# A nanobody against a phage head-tail joining protein

The target, a phage head-tail joining protein from Oscillospiraceae: MSIMSNMQRVSLLRNVPIRSPTTGAVEQHLQSVGSIDMAIYQDDTLRISQTVQGDVTSHIGISAETAAKTDDVIVCADNRQYKVCTMPVGGRYKMVRLKELTGSDG

The starting nanobody: QVQLQESGGGLVQAGGSLRLSCAASGSISGLYDMTWYRQAPGKQREWVATMYGSGKPDYASSVEGRFTLSRDNAKNTVYLQMNSLKPEDTAVYYCNLLIGLDGYWGQGTQVTVSS

A model of the two together, with the target as the first chain:
């Protein structure tokens, strides 16, 4: 399967502390930190796979770009969302393991 | 709660220019990214450019140097100035607004570049 045929532009969101303009309180907000090209695949061979933090991953992401960090949230154009569960590893194309998120509660 | 309206599409000869607008209305709280995508018949949707909430623009390599983003914060509107248009730029152009995890789409505007 060609990586280029599955490549899509995804947004990277990262939790940062932000002072609310309405209340003045410091709140944790997912904030966009950029976007990268990433191919995303369902990983059926590792259906029960856990990180050191106990996350069960369901997908892998492959990108030539290294901006993704553990705990970033990836948002696809079709609104699918994934938590980045591992640091990018590999050569020219880096791999991360992803946990699919089921909603936008919050 | 957020509505997007694209405008500015049309028919233009190769080498010409168009300016697209994406205007957002409704309940907008906090910073948002506004992204242009395009889709030609029979092709996958393609990322074109993003105006990040910071005000920093980012462009696909296929349009860099020809397309320019700008933002009017008072109107919650992002513009895409498209210069030196080529037939391969022909597509429906869609804007997307991302606030946190919530994405919103416009209806699209047709751009047709004749040779």
């Amino acid at each position: 399967m060609s990586i280029m045929s599955n490549m899509q532009r995804v947004s990277l969101l990262r939790n940062v502390p932000i002072r609310s303009p309405t209340t003045g309180a410091v709140e944790q907000h997912l904030q966009s930190v950029g976007s990268i090209d990433m191919a995303i695949y369902q990983d059926d061979t590792l259906r029960i796979s856990q990180t050191v933090q106990g996350d069960v991953t369901s997908h892998i992401g492959i990108s030539a770009e290294t901006a993704a960090k553990t705990d970033d949230v990836i948002v696809c154009a079709d609104n699918r969302q994934y938590k980045v569960c591992t640091m990018p590893v590999g050569g020219r194309y880096k791999m991360v393991r992803l946990k699919e998120l089921t909603g936008s509660d919050g | 709660q957020v509505q997007l309206q694209e405008s500015g599409g049309g028919l233009v000869q190769a080498g010409g220019s168009l300016r697209l607008s994406c205007a957002a209305s409704g309940s907008i709280s906090g910073l948002y990214d506004m992204t242009w995508y395009r889709q030609a018949p029979g092709k996958q949707r393609e990322w074109v450019a993003t105006m990040y909430g910071s005000g920093k623009p980012d462009y696909a390599s296929s349009v860099e140097g020809r397309f320019t983003l700008s933002r009017d914060n008072a109107k919650n509107t992002v513009y895409l100035q498209m210069n030196s248009l080529k037939p391969e730029d022909t597509a429906v152009y869609y804007c997307n607004l991302l606030i946190g995890l919530d994405g919103y789409w416009g209806q699209g505007t047709q751009v047709t570049v004749s040779s």

The site lay mostly on the target's β-strands and adjoining loops. From the nanobody's CDR1, Asp33 hydrogen-bonded to target Ser32. In CDR2, Tyr52 lay against target Gly34 and hydrogen-bonded to Ser35, while Asp58 formed a salt bridge with target Arg9. In CDR3, Leu98 rested on target Val75, and Leu101 met target Leu30, Val73 and Gln81. The framework contributed Trp47 against target Arg9, and Tyr37 and Trp105 against target Ala77.

Residues are numbered sequentially along each chain, without an antibody numbering scheme, and all substitutions are in the nanobody. Every structure and outcome here was predicted by computation rather than measured.

## Trial 1: Y52P + L101T

Y52P + L101T greatly reduced predicted binding relative to the starting design. No reliable pose emerged, so only the old contacts offer clues. Proline could not reproduce Tyr52's hydrogen bonding to target Ser35, and threonine offered less surface than leucine to target Leu30 and Val73. Either loss may have mattered.

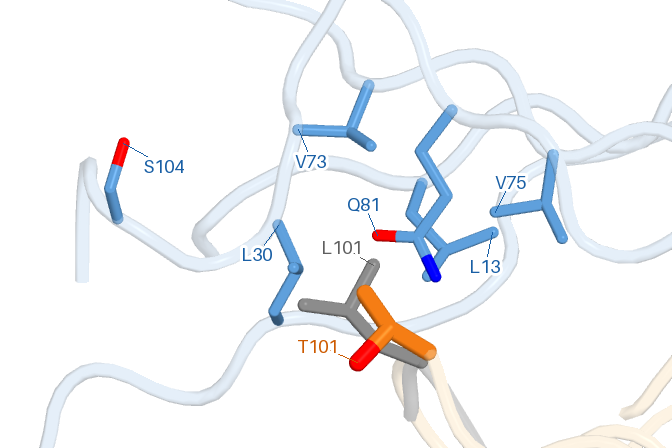
L101T near target Leu30, Val73 and Gln81, with the old side chain gray, the new one orange and target residues blue. Throughout, dashed lines are the polar contacts of just the one model drawn; the description keeps to bonds found in a majority of the models.

## Trial 2: L31I + Y52W

Predicted binding also fell sharply with L31I + Y52W, and the nanobody could not be placed with confidence. Leu31 had only grazed target Gln31, making position 52 the likelier culprit. Tryptophan is aromatic like tyrosine, but it is bulkier and lacks the hydroxyl.

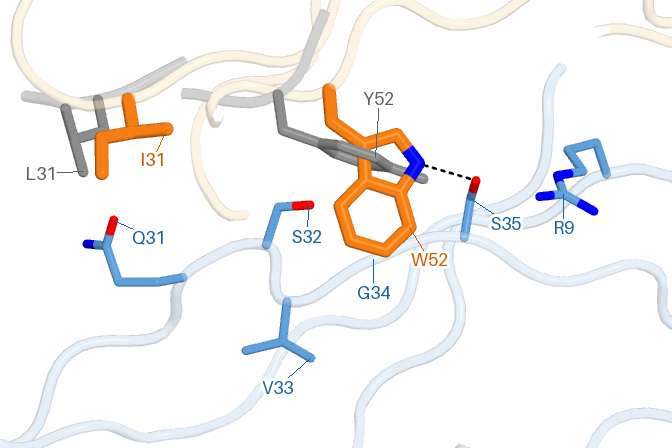
L31I + Y52W beside target Gln31, Ser32, Gly34 and Ser35.

## Trial 3: L31F + I99R

L31F + I99R improved predicted binding, and the pair became the current lead. Where leucine had made a glancing contact, Phe31 lay against both target Gln31 and Ser32. Position 99 had no consistent target contact before or after, so the broad ring is the more plausible source of the gain, though it was not tested alone. Nearby, nanobody Tyr52 gained packing against target Ser35, while nanobody Leu101 lost target Val73.

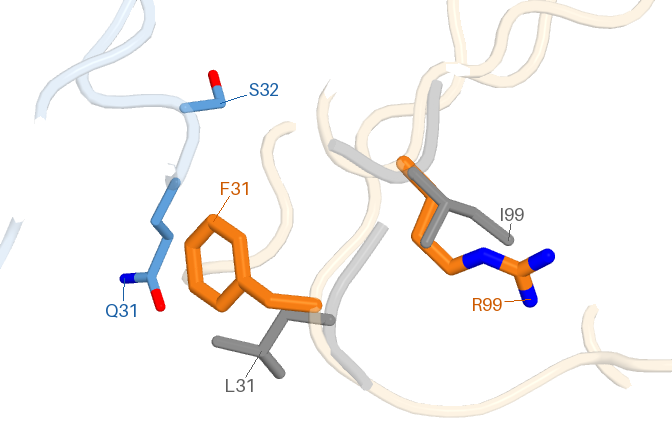
L31F + I99R, with target Gln31 and Ser32.

## Trial 4: Y52R + G100D

With Y52R + G100D, predicted binding was much reduced from the current lead, and no dependable pose was found. A flexible cation replaced the ring on target Gly34 and Ser35, and a carboxylate replaced a glycine at the edge of target Leu13 and Leu30. Both look chemically mismatched, but their effects could not be separated.

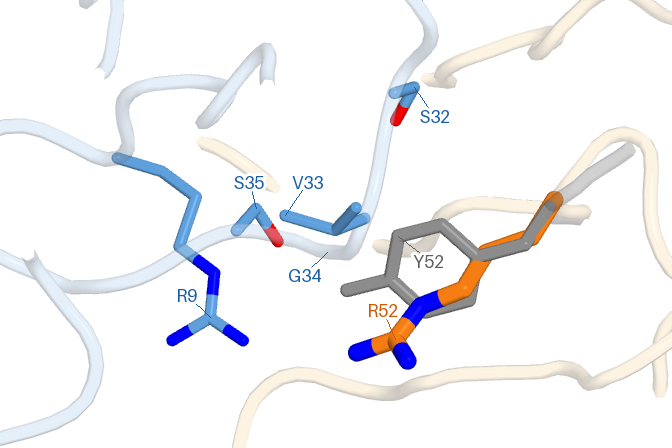
Y52R near target Gly34 and Ser35, with the variant overlaid on the earlier design's pose.

## Trial 5: Y52P + L101T

Y52P + L101T, now applied to the current lead, again reduced predicted binding severely. The binding mode was uncertain. Phe31 and Arg99 evidently could not compensate for removing Tyr52 and shortening nanobody Leu101, which in this background had covered target Leu13, Leu30 and Gln81.

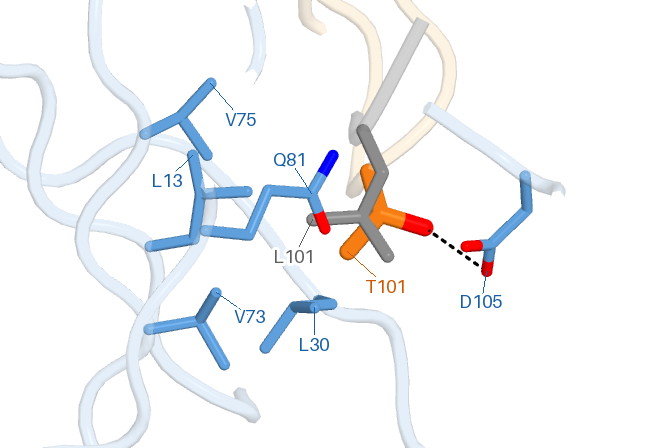
L101T among target Leu13, Leu30, Val73 and Gln81.

## Trial 6: L101R

L101R on its own improved predicted binding and was carried forward. Arginine kept leucine's packing on target Leu13, Leu30 and Gln81 and its backbone hydrogen bond to Gln81, and also reached Val73 and the target's own Leu101. Its side chain added hydrogen bonds to target Gln81 and to the backbone of target Thr102 and Asp105. Elsewhere, nanobody Arg45 settled against target Ala77.

Arginine probably suited this spot because it does two jobs: its aliphatic stem covers a hydrophobic patch, while its guanidinium reaches the polar groups beyond.

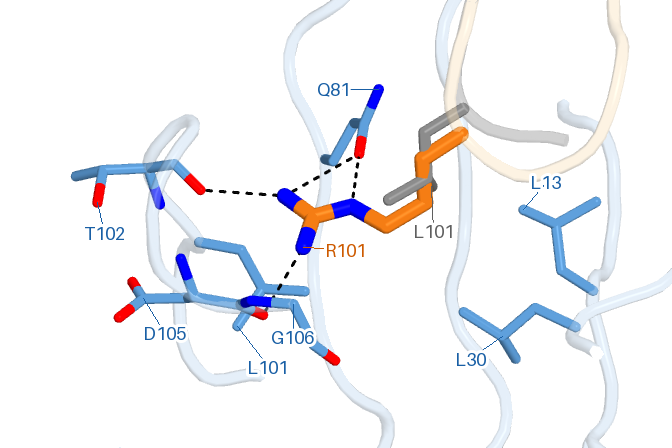
L101R with target Leu13, Leu30, Gln81, Leu101, Thr102 and Asp105.

## Trial 7: D102R

D102R left predicted binding essentially unchanged, and the current lead kept its aspartate. Neither side chain engaged the target consistently, which probably explains why even a charge reversal in CDR3 made so little difference.

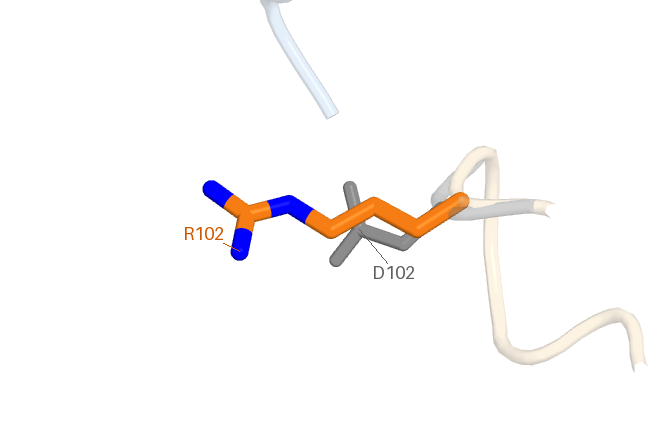
D102R, with no target residue close enough to be drawn.

## Trial 8: L98R

A large reduction in predicted binding followed L98R. Arginine still touched target Val75 and even gained a hydrogen bond to target Asn79. However, nanobody Arg45 and Trp105 lost their packing on target Ala77, and Arg101 lost target Leu13. The position seems to need a compact, nonpolar side chain that lets its neighbours sit close.

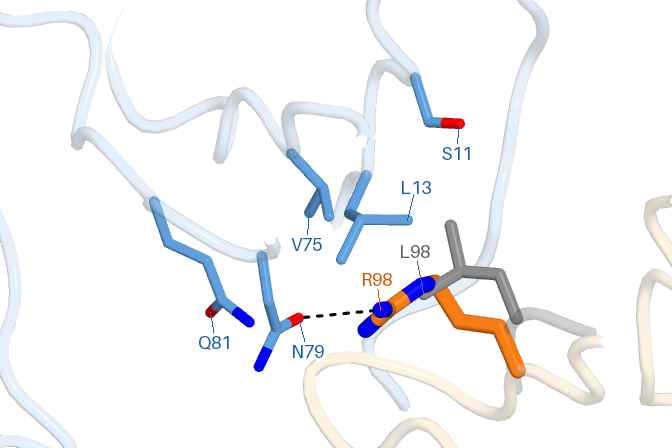
L98R near target Leu13, Val75 and Asn79.

## Trial 9: F31L + R101T

F31L + R101T reduced predicted binding substantially. Leu31 returned to merely brushing target Gln31. Thr101 retained target Leu13 and Gln81, including the backbone hydrogen bond, but gave up target Leu30, Val73 and Leu101 and all of arginine's side-chain hydrogen bonds. Nanobody Arg45 also left target Ala77. Both substitutions thinned the interface, so both may have contributed.

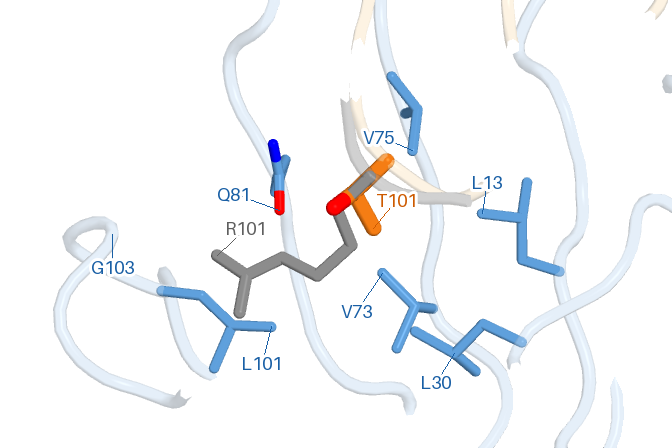
R101T near target Leu13, Leu30, Val73 and Gln81.

## Trial 10: Y52L + R101H

For Y52L + R101H, predicted binding was heavily reduced, with no convincing pose. Leucine has no polar group to offer target Ser35, and histidine is probably too short to span from target Leu30 to the Thr102 backbone as arginine had.

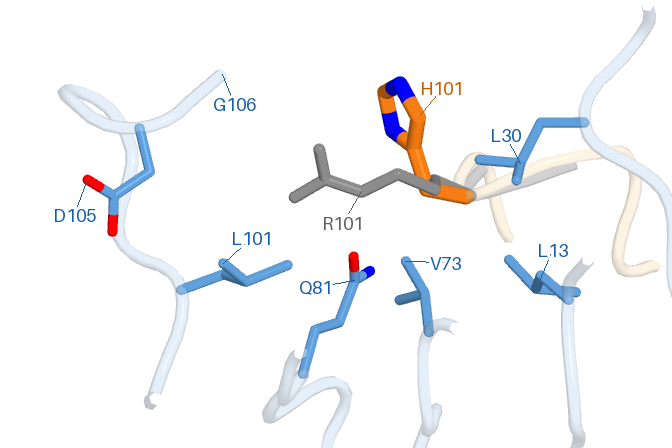
R101H amid target Leu13, Leu30, Gln81 and Asp105.

## Trial 11: Y52L + G100R

Y52L + G100R reduced predicted binding. Leu52 stayed against target Gly34 but lost the hydrogen bonds to Ser35 and its backbone. Arg100 only skimmed target Leu13 and Leu30, as glycine had, and neighbouring Arg101 lost its contact with Leu13. The result suggests that packing alone does not replace tyrosine, although Arg100 may share the blame.

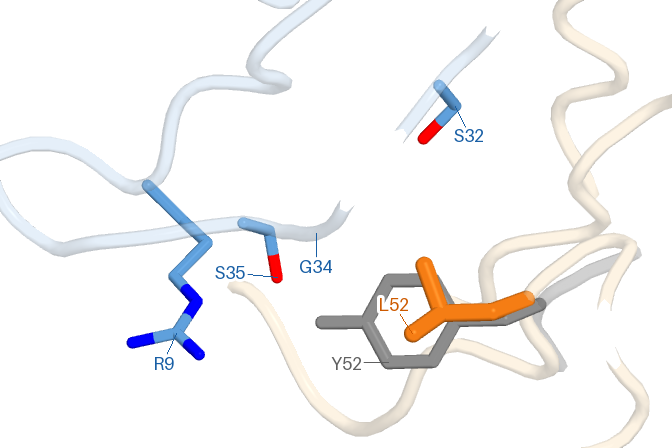
Y52L beside target Gly34 and Ser35.

## Trial 12: L98N

Predicted binding was strongly reduced by L98N, which left the pose unresolved. Asparagine is close to leucine in size but presents a polar amide to target Val75. Taken with L98R, this points to a need for hydrophobic character at this position, beyond simply fitting the space.

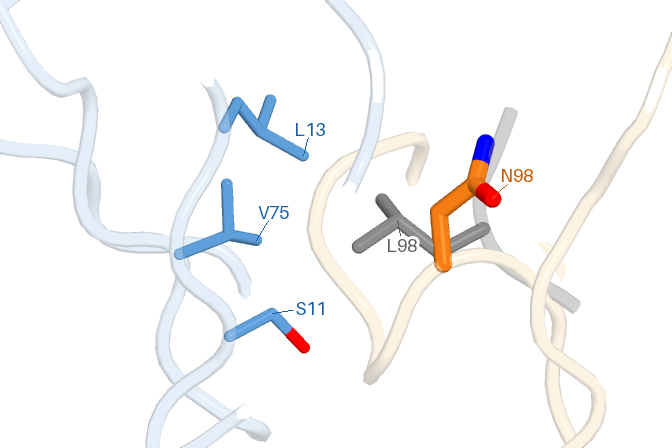
L98N near target Leu13 and Val75, with the variant overlaid on the earlier design's pose.

## Trial 13: G100S + G103Q

G100S + G103Q improved predicted binding, and both joined Phe31, Arg99 and Arg101 in the current lead. The two glycines had scarcely met the target. Ser100 now hydrogen-bonded to the backbone of target Leu30, and Gln103 to target Asn79 and the backbone of Cys76. These neutral polar side chains apparently used partners left free on either side of Arg101, and replacing glycines may also have stiffened CDR3. Their separate contributions were not established.

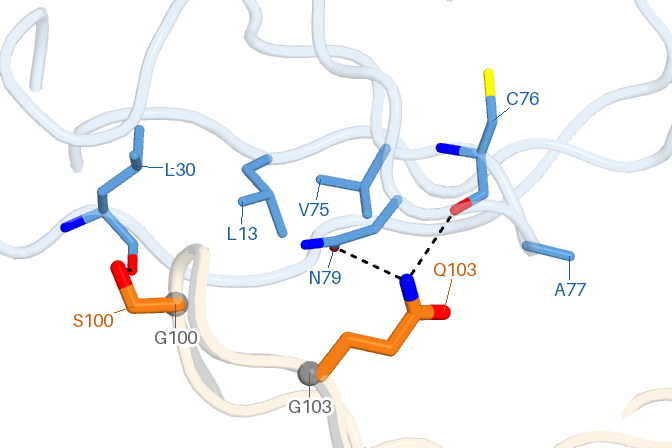
G100S + G103Q with target Leu30, Cys76 and Asn79.

## Trial 14: S100W

With S100W, predicted binding was reduced. Tryptophan found a contact with target His29 but gave up serine's hydrogen bond to the target Leu30 backbone. Here a small, well-placed hydroxyl seemed to be worth more than a large aromatic surface.

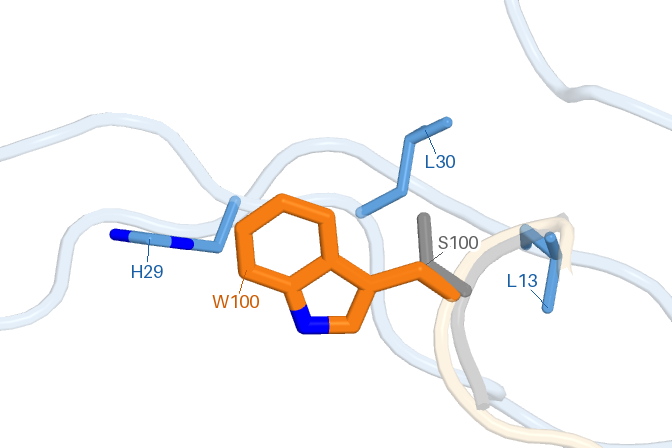
S100W near target His29 and Leu30.

## Trial 15: S100F + R101Y

S100F + R101Y brought a steep reduction in predicted binding. Phe100 leaned on target Leu30 in place of serine's hydrogen bond. Tyr101 kept target Leu30, Val73 and Gln81, but lost target Leu101 and the side-chain hydrogen bonds to Gln81 and Thr102. Nanobody Gln103 picked up target Val75 as Leu98 lost it. The two rings apparently could not make up for the polar contacts they displaced.

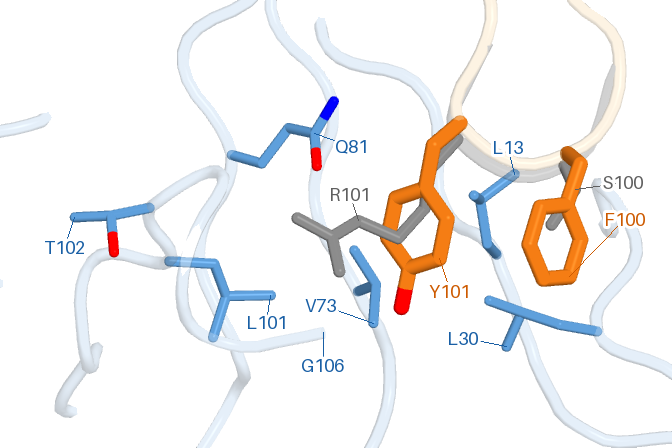
S100F + R101Y near target Leu30, Val73, Gln81 and Thr102.

## Trial 16: R101M + Q103W

R101M + Q103W left predicted binding far below that of the current lead. No trustworthy pose was obtained. Methionine resembles arginine's stem without its hydrogen-bonding tip, and tryptophan was unlikely to bridge target Cys76 and Asn79 as glutamine's amide had.

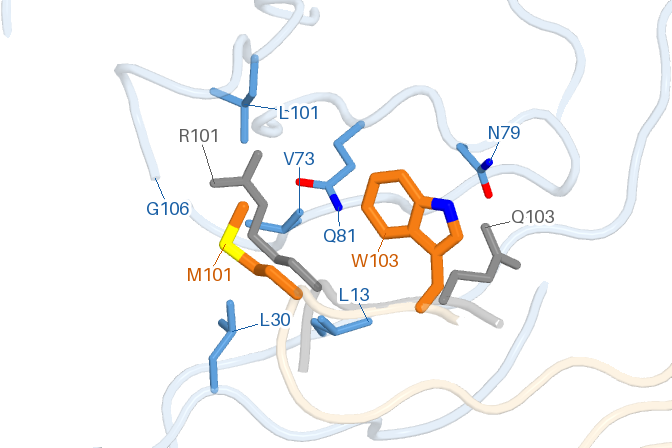
R101M + Q103W near target Leu30, Asn79 and Gln81.

## Trial 17: D58I + S100R

Predicted binding dropped a long way with D58I + S100R. Ile58 lost the salt bridge to target Arg9 and found no stable contact to replace it. Arg100 exchanged serine's hydrogen bond for a faint contact with target Leu13 and Leu30. The nanobody shifted, and its Phe31 came off target Ser32, suggesting that one or both lost polar links had helped hold it in register.

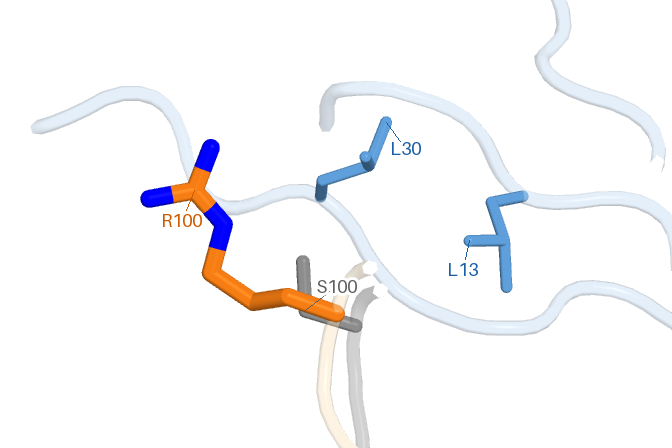
S100R beside target Leu13 and Leu30.

## Trial 18: S100H + R101E

S100H + R101E greatly reduced predicted binding and gave no well-defined pose. Glutamate cannot donate hydrogen bonds to backbone carbonyls as arginine can, so it was probably a poor partner for the target's Thr102 loop. Histidine may also have been too bulky to reproduce serine's bond to target Leu30.

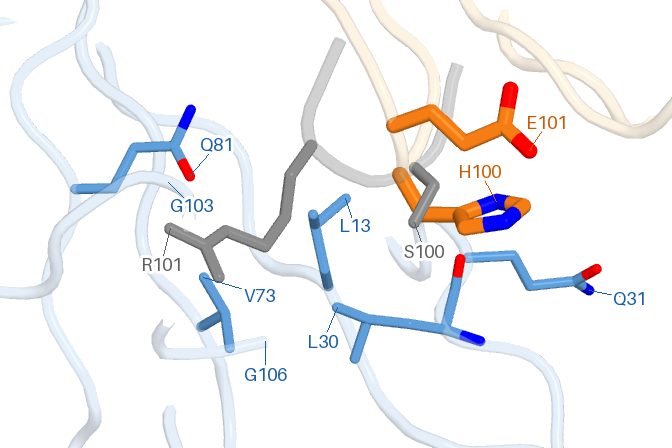
S100H + R101E near target Leu13, Leu30 and Gln81, with the variant overlaid on the earlier design's pose.

## Trial 19: R101M + Q103K

With R101M + Q103K, predicted binding was again much reduced. Met101 packed against target Leu13, Leu30 and Gln81 and kept the backbone hydrogen bond, but lost target Val73, Leu101 and arginine's side-chain hydrogen bonds. Lys103 still bonded to the target Cys76 backbone and lay against Val75 and Asn79, without hydrogen-bonding to Asn79. Nanobody Leu98 lost target Val75. Once more, packing seemed a poor exchange for specific polar contacts.

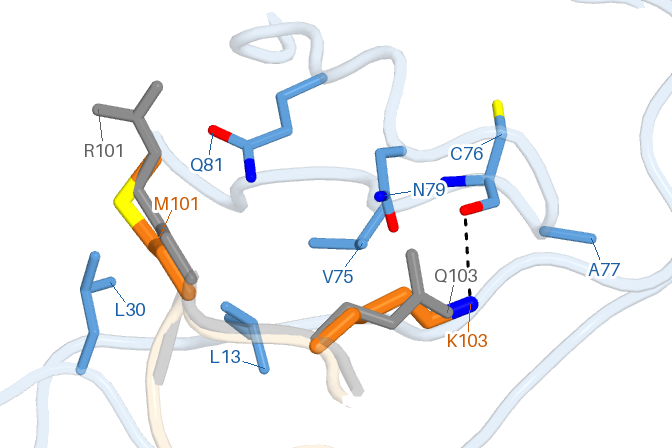
R101M + Q103K with target Leu30, Val75, Cys76, Asn79 and Gln81.

## The final design

The best design overall came from trial 13 and carried L31F + I99R + G100S + L101R + G103Q. Its predicted binding was greatly improved over the start, and its interface was modelled with confidence.

Its sequence: QVQLQESGGGLVQAGGSLRLSCAASGSISGFYDMTWYRQAPGKQREWVATMYGSGKPDYASSVEGRFTLSRDNAKNTVYLQMNSLKPEDTAVYYCNLLRSRDQYWGQGTQVTVSS

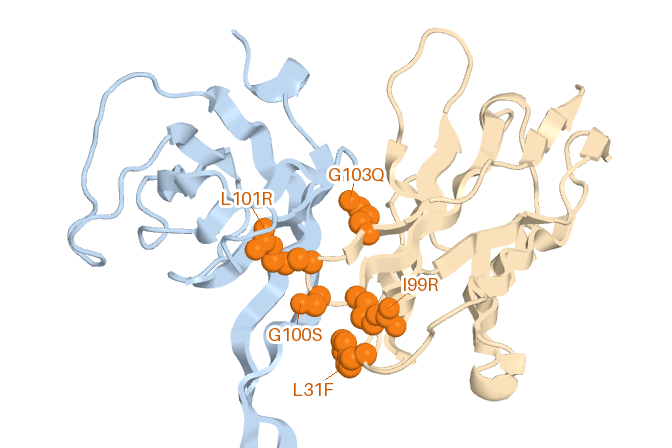
The final complex, with the target pale blue, the nanobody pale orange and the side chains that differ from the start as orange spheres.

## What this target wants from a binder

The predictions favored a CDR3 that covers the target's hydrophobic patch and hydrogen-bonds around its rim. The clearest single substitutions supported arginine at nanobody position 101, reaching from target Leu30 and Val73 to Gln81 and Thr102; nonpolar leucine at 98, against target Val75; and small, polar serine at 100, facing the target Leu30 backbone.

Paired substitutions gave less direct support to glutamine at 103 for target Cys76 and Asn79, phenylalanine at 31 over target Gln31 and Ser32, and aspartate at 58 opposite target Arg9. Every variant lacking Tyr52 fared worse in prediction, suggesting that target Gly34 and Ser35 want a ring with a hydroxyl, though it was never changed alone. Nanobody Asp33, Tyr37, Trp47 and Trp105 also contacted the target but went untested, while positions 99 and 102 made no lasting contact.

The predictions argued against polar or charged side chains at 98, bulk at 100, and replacements at 52, 58, 101 or 103 that give up a hydrogen bond or salt bridge.